Design review of a nanobody against a peptidyl-prolyl cis-trans isomerase

The surface covered by this nanobody on its target, a peptidyl-prolyl cis-trans isomerase, consisted of a strand near the N-terminus, a neighbouring helix, and parts of the surrounding loops and strands. All structures and outcomes here were computed, with no affinity measurements behind them.

Target sequence: MEITQTTIEVIKPGDGVNFPSAGDIVTLHYIGTLTDGKVFDSTRDRNSPLTMRIGVGQVIIGLDNAILLMSLGARCRLEIPAHDAYGSRGAGTAIPPNAALIYDVELLGIKQ

Starting nanobody: QVQLVESGGGSVQAGGSLRLSCAASGQTSSINVLGWFRQAPGKEREGVAALNIKYNILYYADSVKGRFTVSLDNAKNTVYLQMNSLKPEDTALYYCAAALKSRFFFTEPEKYNYWGQGTQVTVSA

Predicted complex (target, then binder):
């Protein structure tokens, strides 16, 4: 089945109350893989969460939008089509052109 | 207000397909989430799938992922549920629901403001 639209699958629900707003600082754990299972990045492998500003275009649009829909403590599997990711250009040697991406992402913190 | 009308239910043998439609009318610009729920006899109503229109993001329950697909026709204000590889356990009354809130867990029926009448899907072995 082809991934045509960014999809959220909830692994662990969050608190259902505290959602990040665009411009907030979030703390995340994530594992990013290609559809064949090859890992291209993982905060869990380096045991170091990522802190970043969400909802402002600093990450691929599929991730930017999906994290805005996660409440604090949620862990989700995201399926992100290429047009919501790196598109036909890809990214470096790790992400080929037209690649759909899979993220396992956990929202650990929100700071306004 | 918003009115939701489901159609496309029916009877089919296991392995078959059905396409449900939910036509929305009224103040549809206020809708942020369109969801599909189902209820089998003696069971609680459960979330099946949803489309967050504001962020263009899809949700699917584990039991239907890979078999069901949600799509939206903006011109017709109609959301579809394409159901493939149907199983007897998919037999239920299927409901369309609309929410004004944009950020909530999609399977929470209390978060949806408007509901359709339901359309019956029956899958025989």
């Amino acid at each position: 089945m082809e991934i045509t639209q960014t999809t959220i699958e909830v692994i662990k629900p969050g608190d259902g109350v505290n959602f990040p707003s665009a411009g907030d600082i979030v703390t995340l754990h994530y594992i990013g893989t290609l559809t064949d299972g090859k890992v291209f990045d993982s905060t869990r492998d380096r045991n170091s969460p990522l802190t970043m500003r969400i909802g402002v275009g600093q990450v691929i649009i599929g991730l930017d939008n999906a994290i805005l829909l996660m409440s604090l403590g949620a862990r989700c599997r995201l399926e992100i089509p290429a047009h919501d990711a790196y598109g036909s250009r890809g990214a470096g040697t790790a992400i080929p052109p037209n690649a759909a991406l899979i993220y396992d992402v956990e929202l650990l913190g929100i700071k306004q | 207000q918003v009115q939701l009308v489901e159609s496309g239910g029916g009877s089919v043998q296991a392995g078959g397909s059905l396409r449900l439609s939910c036509a929305a009318s009224g103040q549809t610009s206020s809708i942020n989430v369109l969801g599909w729920f189902r209820q089998a006899p003696g069971k609680e109503r459960e979330g099946v799938a949803a489309l967050n229109i504001k962020y263009n993001i899809l949700y699917y329950a584990d039991s239907v992922k890979g078999r069901f697909t949600v799509s939206l026709d903006n011109a017709k204000n109609t959301v579809y549920l394409q159901m493939n590889s149907l199983k007897p356990e998919d037999t239920a009354l299927y409901y369309c629901a609309a929410a004004l809130k944009s950020r909530f867990f999609f399977t929470e029926p209390e978060k949806y403001n408007y509901w359709g009448q339901g359309t019956q899907v029956t899958v025989s072995a």

Residues are numbered sequentially along each chain, not by an antibody scheme. At the start, CDR2 lay along the target strand, with binder L58 making backbone hydrogen bonds to target T6 and I8, while binder Y55 and I57 met the helix. From CDR3, R103 reached target P20 and L69, and F105 touched target V10. Each variant made one or more swaps in the binder's running best and was compared with it.

1. N52S/F104Y/F106P lowered predicted affinity. Binder N52 had rested against target L69, which the shorter serine only grazed. Position 104 stayed at the fringe of target F19, and position 106 had no lasting contact before or after. The looser fit at 52 or a proline constraining CDR3 could have been responsible, but the swaps were not separated.

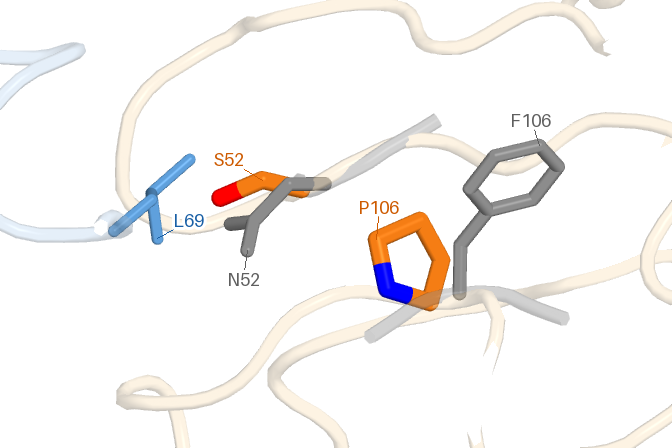
N52S and F106P with target L69; in the close-ups, old side chains are gray, new ones orange and target residues blue. Dashes in these pictures mark polar contacts in a single prediction; the text goes by what most predictions agree on, which may be fewer bonds.

2. F104G strengthened the modelled interaction and became the running best. The phenylalanine had only brushed target F19, whereas glycine formed a backbone hydrogen bond with target L69. Binder R103 gained a bond to the backbone of target L68, and binder F105 gained target I8 and P13, although CDR2 gave up some helix contact. Removing the side chain probably let CDR3 settle closer to the target.

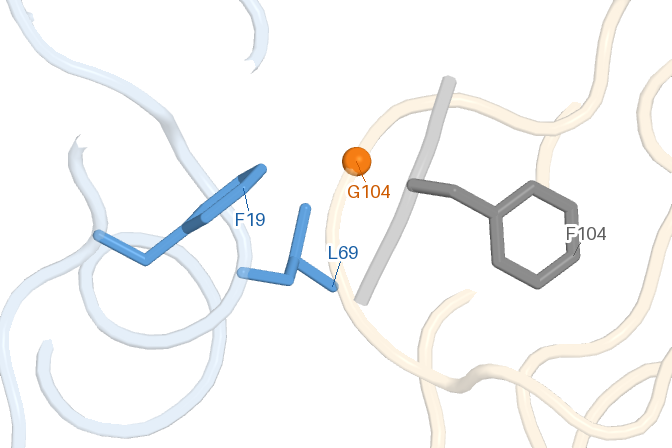
F104G with target F19 and L69.

3. With Y55N/L58E/Y59L, predicted affinity fell sharply. Binder Y55 had covered target N65, L68 and L69, binder L58 had lain against target Q5 and T7, and binder Y59 had skimmed target I8. The variant could not be placed reliably, so its contacts were unknown. Losing nonpolar surface at both helix and strand was a plausible cause.

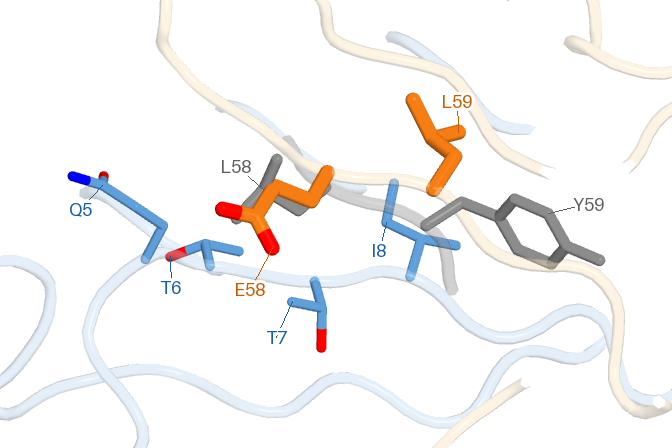
L58E and Y59L with target Q5, T6, T7 and I8.

4. L58Q was predicted to be harmful. Glutamine kept the backbone bonds to target T6 and I8 and the contact with target Q5, but lost target T7. This suggested that leucine's fit against the threonine added something beyond the backbone pairing.

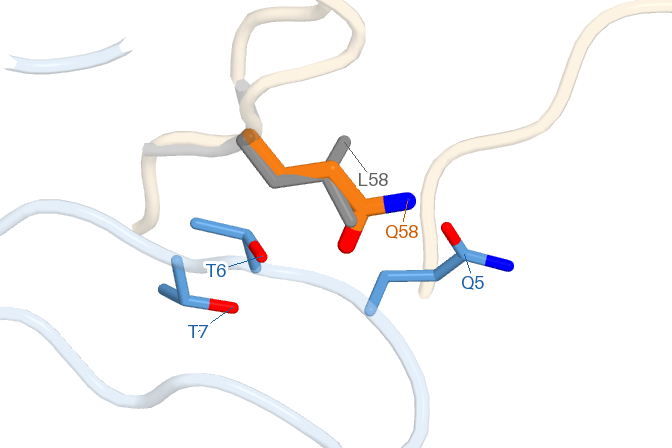
L58Q with target Q5, T6 and T7.

5. Y55D made the modelled interaction much weaker. Aspartate still touched target N65 but lost the hydrogen bond to it, along with the ring's contacts with target L68 and L69. CDR3 also lost its bond to target L68 and its contact with target P13. A short, charged side chain was probably poor cover for the helix's leucines.

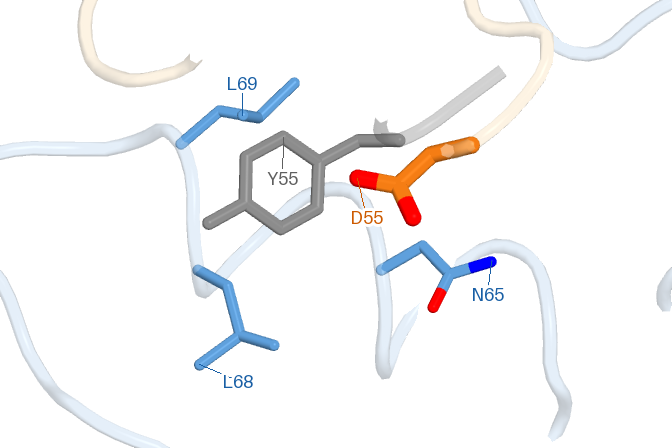
Y55D with target N65, L68 and L69.

6. The I57S/L58K/F105L variant was expected to be a far weaker binder, and no dependable binding geometry emerged. In the running best, I57 had bridged target T6, I8, A66 and L69, while binder F105 had filled a largely hydrophobic pocket of target I8, V10, P13, L69, M70, A74 and C76. Shrinking both residues may have underfilled these sites, though no single swap could be blamed.

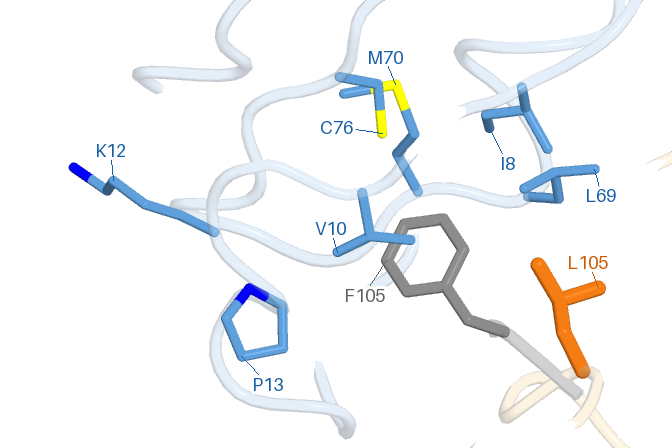
F105L, with the variant laid onto the earlier design's pose, among target I8, V10, K12, P13, L69, M70 and C76.

7. Predicted affinity dropped steeply with Y55F/N56S/I57Q. Phenylalanine preserved the ring contacts on the helix, but the hydrogen bond to target N65 disappeared, and serine lost the bond that binder N56 had made to target Q5. Glutamine touched the same residues as isoleucine, placing a polar amide beside target I8, A66 and L69. Either the lost bonds or the cost of burying that amide could have mattered.

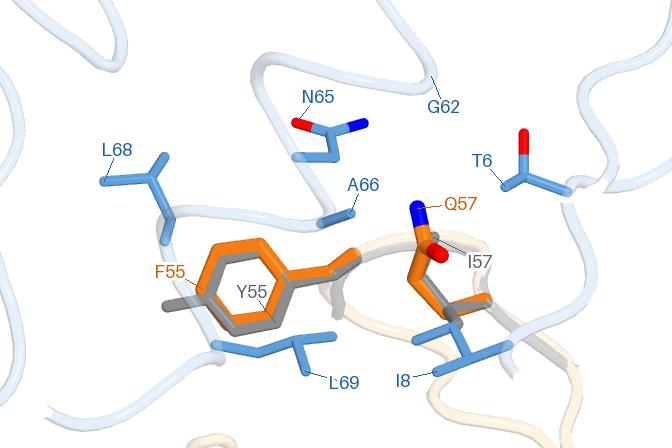
I57Q and Y55F with target T6, I8, G62, N65, A66, L68 and L69.

8. Y59D/R103S/F105I was predicted to be very harmful. Binder R103 had lain against target F19 and bonded to the backbone of target P20 and L68; serine held no stable contact, and neither did aspartate at 59. Of the whole pocket, isoleucine at 105 only grazed target V10. The binder shifted, losing its G104 backbone bond and the salt bridge from its K65 to target E79, as though CDR3 had come unanchored.

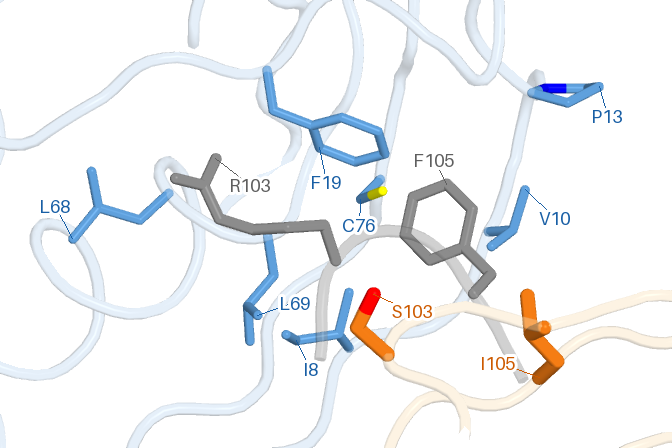
F105I and R103S with target I8, V10, P13, F19, L68, L69 and C76.

9. L58K/G104Y/N113D greatly weakened the modelled interaction. The binder took a different pose, with the backbone at 58 pairing to target I8 and V10 instead of T6 and I8. Tyrosine at 104 met target F19 but lacked glycine's bond to target L69, and position 113 stayed out of steady contact. Renewed bulk at 104 may have unseated CDR3, although the lysine could also have contributed.

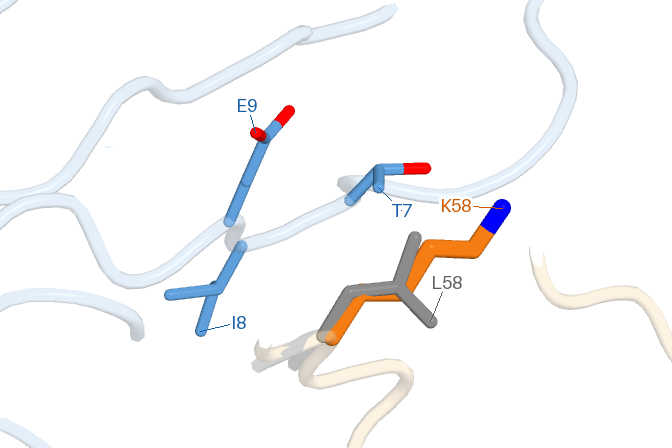
L58K, with the old binder laid onto the new pose, beside target T7, I8 and E9.

10. R103S alone caused a large fall in predicted affinity. Serine made only glancing contact with target F19, L68 and L69, and arginine's bonds to the target backbone were gone. Binder Y55 also lost its bond to target N65, and binder F105 lost target P13 and L69. The long, hydrogen-donating arginine therefore seemed to steady both loops.

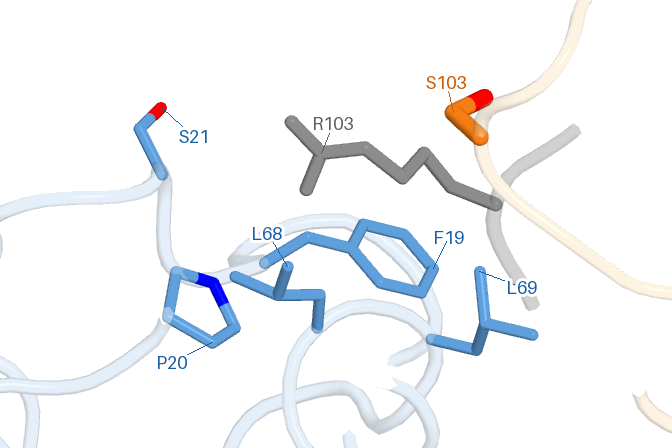
R103S with target F19, P20, S21, L68 and L69.

11. I57T/L58R/Y59F left predicted affinity about level and was not carried forward. Of isoleucine's partners, threonine retained only target L69. Arginine kept the backbone pairing and traded contact with target T7 for a hydrogen bond to target Q5, while position 59 still skimmed target I8. The new bond may have offset the losses, but the contacts did not fully explain the tolerance.

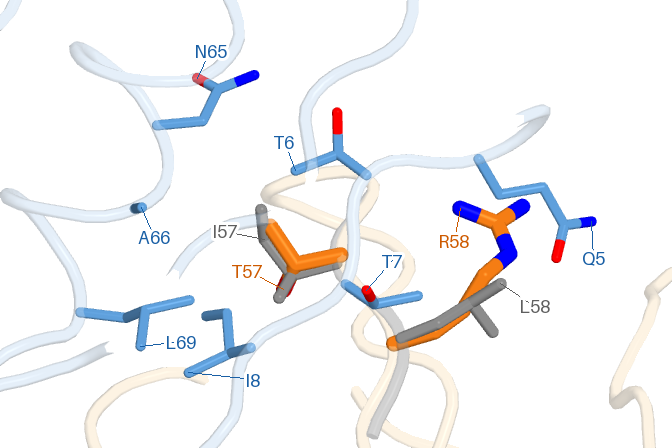
L58R and I57T with target Q5, T6, T7, I8, N65, A66 and L69.

12. With L51F/N56L/Y59L, predicted affinity rose, and these swaps joined F104G in the running best. Phenylalanine at 51 lay against target I3 and Q5, where leucine had hardly reached Q5, and leucine at 59 made firmer contact with target I8. Binder N52 regained target L69, while position 56 lost its bond to target Q5 and binder Y60 left target T7. Closer packing along the target's N-terminal stretch was a likely reason, with no swap individually credited.

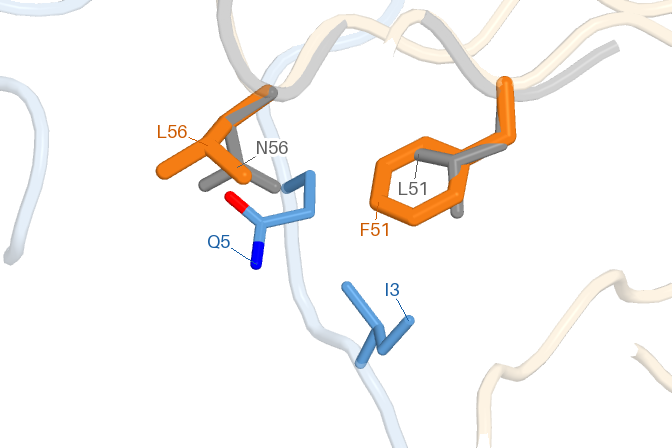
N56L and L51F with target I3 and Q5.

13. F51Q was predicted to be harmless but brought no clear gain, so F51 stayed. Glutamine replaced the ring's contacts with target I3 and Q5 by a hydrogen bond to Q5. Polar and nonpolar ways of engaging this loop appeared about equally useful.

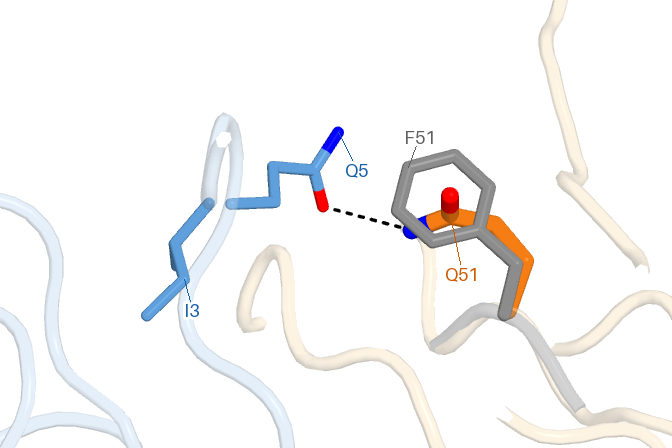
F51Q with target I3 and Q5.

14. The L56M/L59F/F105L variant was expected to be a much weaker binder. Contacts at 56 and 59 were essentially unchanged, but leucine at 105 reached only target I8 out of the entire pocket. The bonds from binder R103 to target L68 and from binder G104 to target L69 also disappeared. This pointed to the missing ring at 105, although that swap was not tested alone.

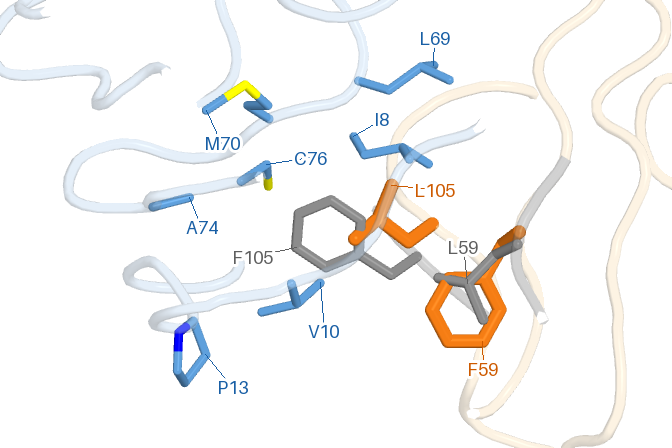
F105L and L59F with target I8, V10, P13, L69, M70, A74 and C76.

15. F51L/L58P/G104R sharply reduced predicted affinity and left the binder's placement uncertain. Proline lacks the backbone NH that leucine could offer the target strand, so it probably disrupted the pairing with target T6 and I8. Arginine also added bulk where glycine had bonded to target L69, and the ring beside target I3 was removed.

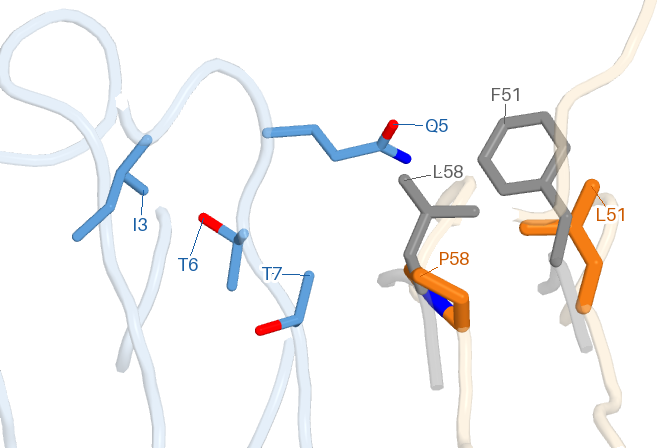
L58P and F51L with target I3, Q5, T6 and T7.

16. The modelled interaction became far weaker with N52E/L56Q/L59W. The swapped positions kept their partners: target L69 for 52, target I8 for 59, and faintly target Q5 and T6 for 56. Elsewhere, binder Y55 and G104 lost their hydrogen bonds to the helix. A charge beside target L69 or the bulky tryptophan may have disturbed the fit, but the local contacts did not show which.

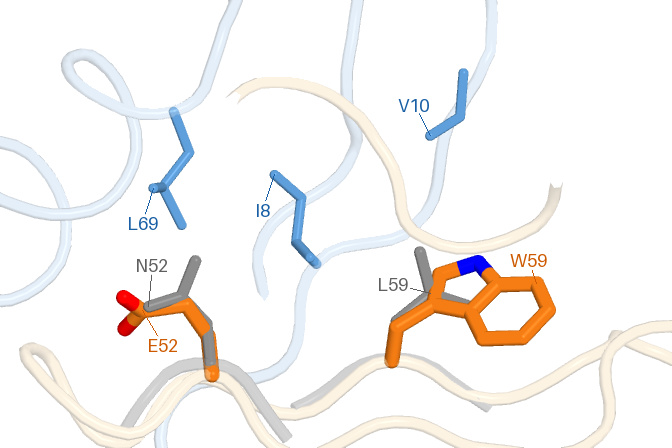
L59W and N52E with target I8, V10 and L69.

17. R103N was predicted to be harmful. Asparagine kept contact with target F19 but lost the bonds to the backbone of target P20 and L68, and binder S71 left target E2. Like serine, asparagine can donate hydrogen bonds but was presumably too short to stand in for arginine.

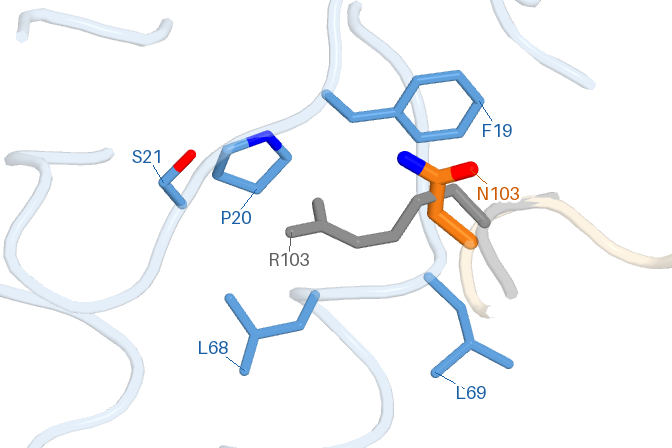
R103N with target F19, P20, S21, L68 and L69.

The best design overall was variant 12, carrying L51F/N56L/Y59L/F104G relative to the start. It was expected to be a far stronger binder than the starting nanobody, and its interface was modelled with confidence.

Final nanobody: QVQLVESGGGSVQAGGSLRLSCAASGQTSSINVLGWFRQAPGKEREGVAAFNIKYLILLYADSVKGRFTVSLDNAKNTVYLQMNSLKPEDTALYYCAAALKSRGFFTEPEKYNYWGQGTQVTVSA

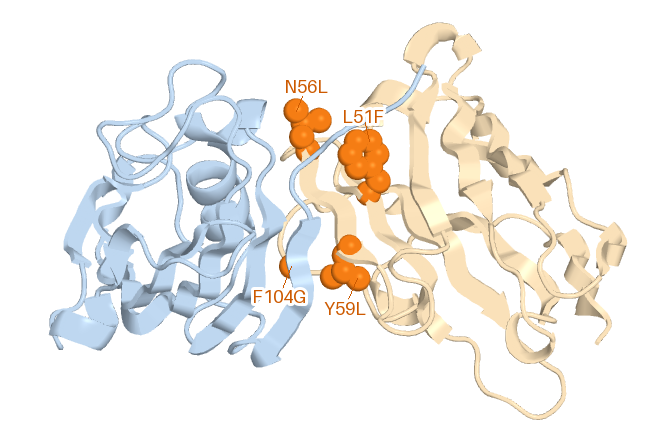
The whole final complex, with the target pale blue, the binder pale orange and side chains that differ from the start as orange spheres.

For this target, the predictions favored a closely seated CDR3: arginine at 103 to reach the backbone of target P20 and L68, glycine at 104 to bond with target L69, and phenylalanine at 105 to fill the hydrophobic pocket. Single swaps supported the choices at 103 and 104, while the case for 105 rested on combined swaps. In CDR2, they favored tyrosine at 55 over the helix leucines and backbone pairing at 58, where leucine outperformed glutamine. Isoleucine suited 57, although threonine was tolerated in a variant with arginine at 58. Position 51 accepted phenylalanine or glutamine, and the leucines at 56 and 59 were supported only as part of a group.

The predictions argued against short side chains at 103 and aspartate at 55. With less certainty, because other swaps came along, they also disfavored bulk at 104, leucine or isoleucine at 105, serine or glutamine at 57, proline or lysine at 58, and glutamate at 52 combined with tryptophan at 59.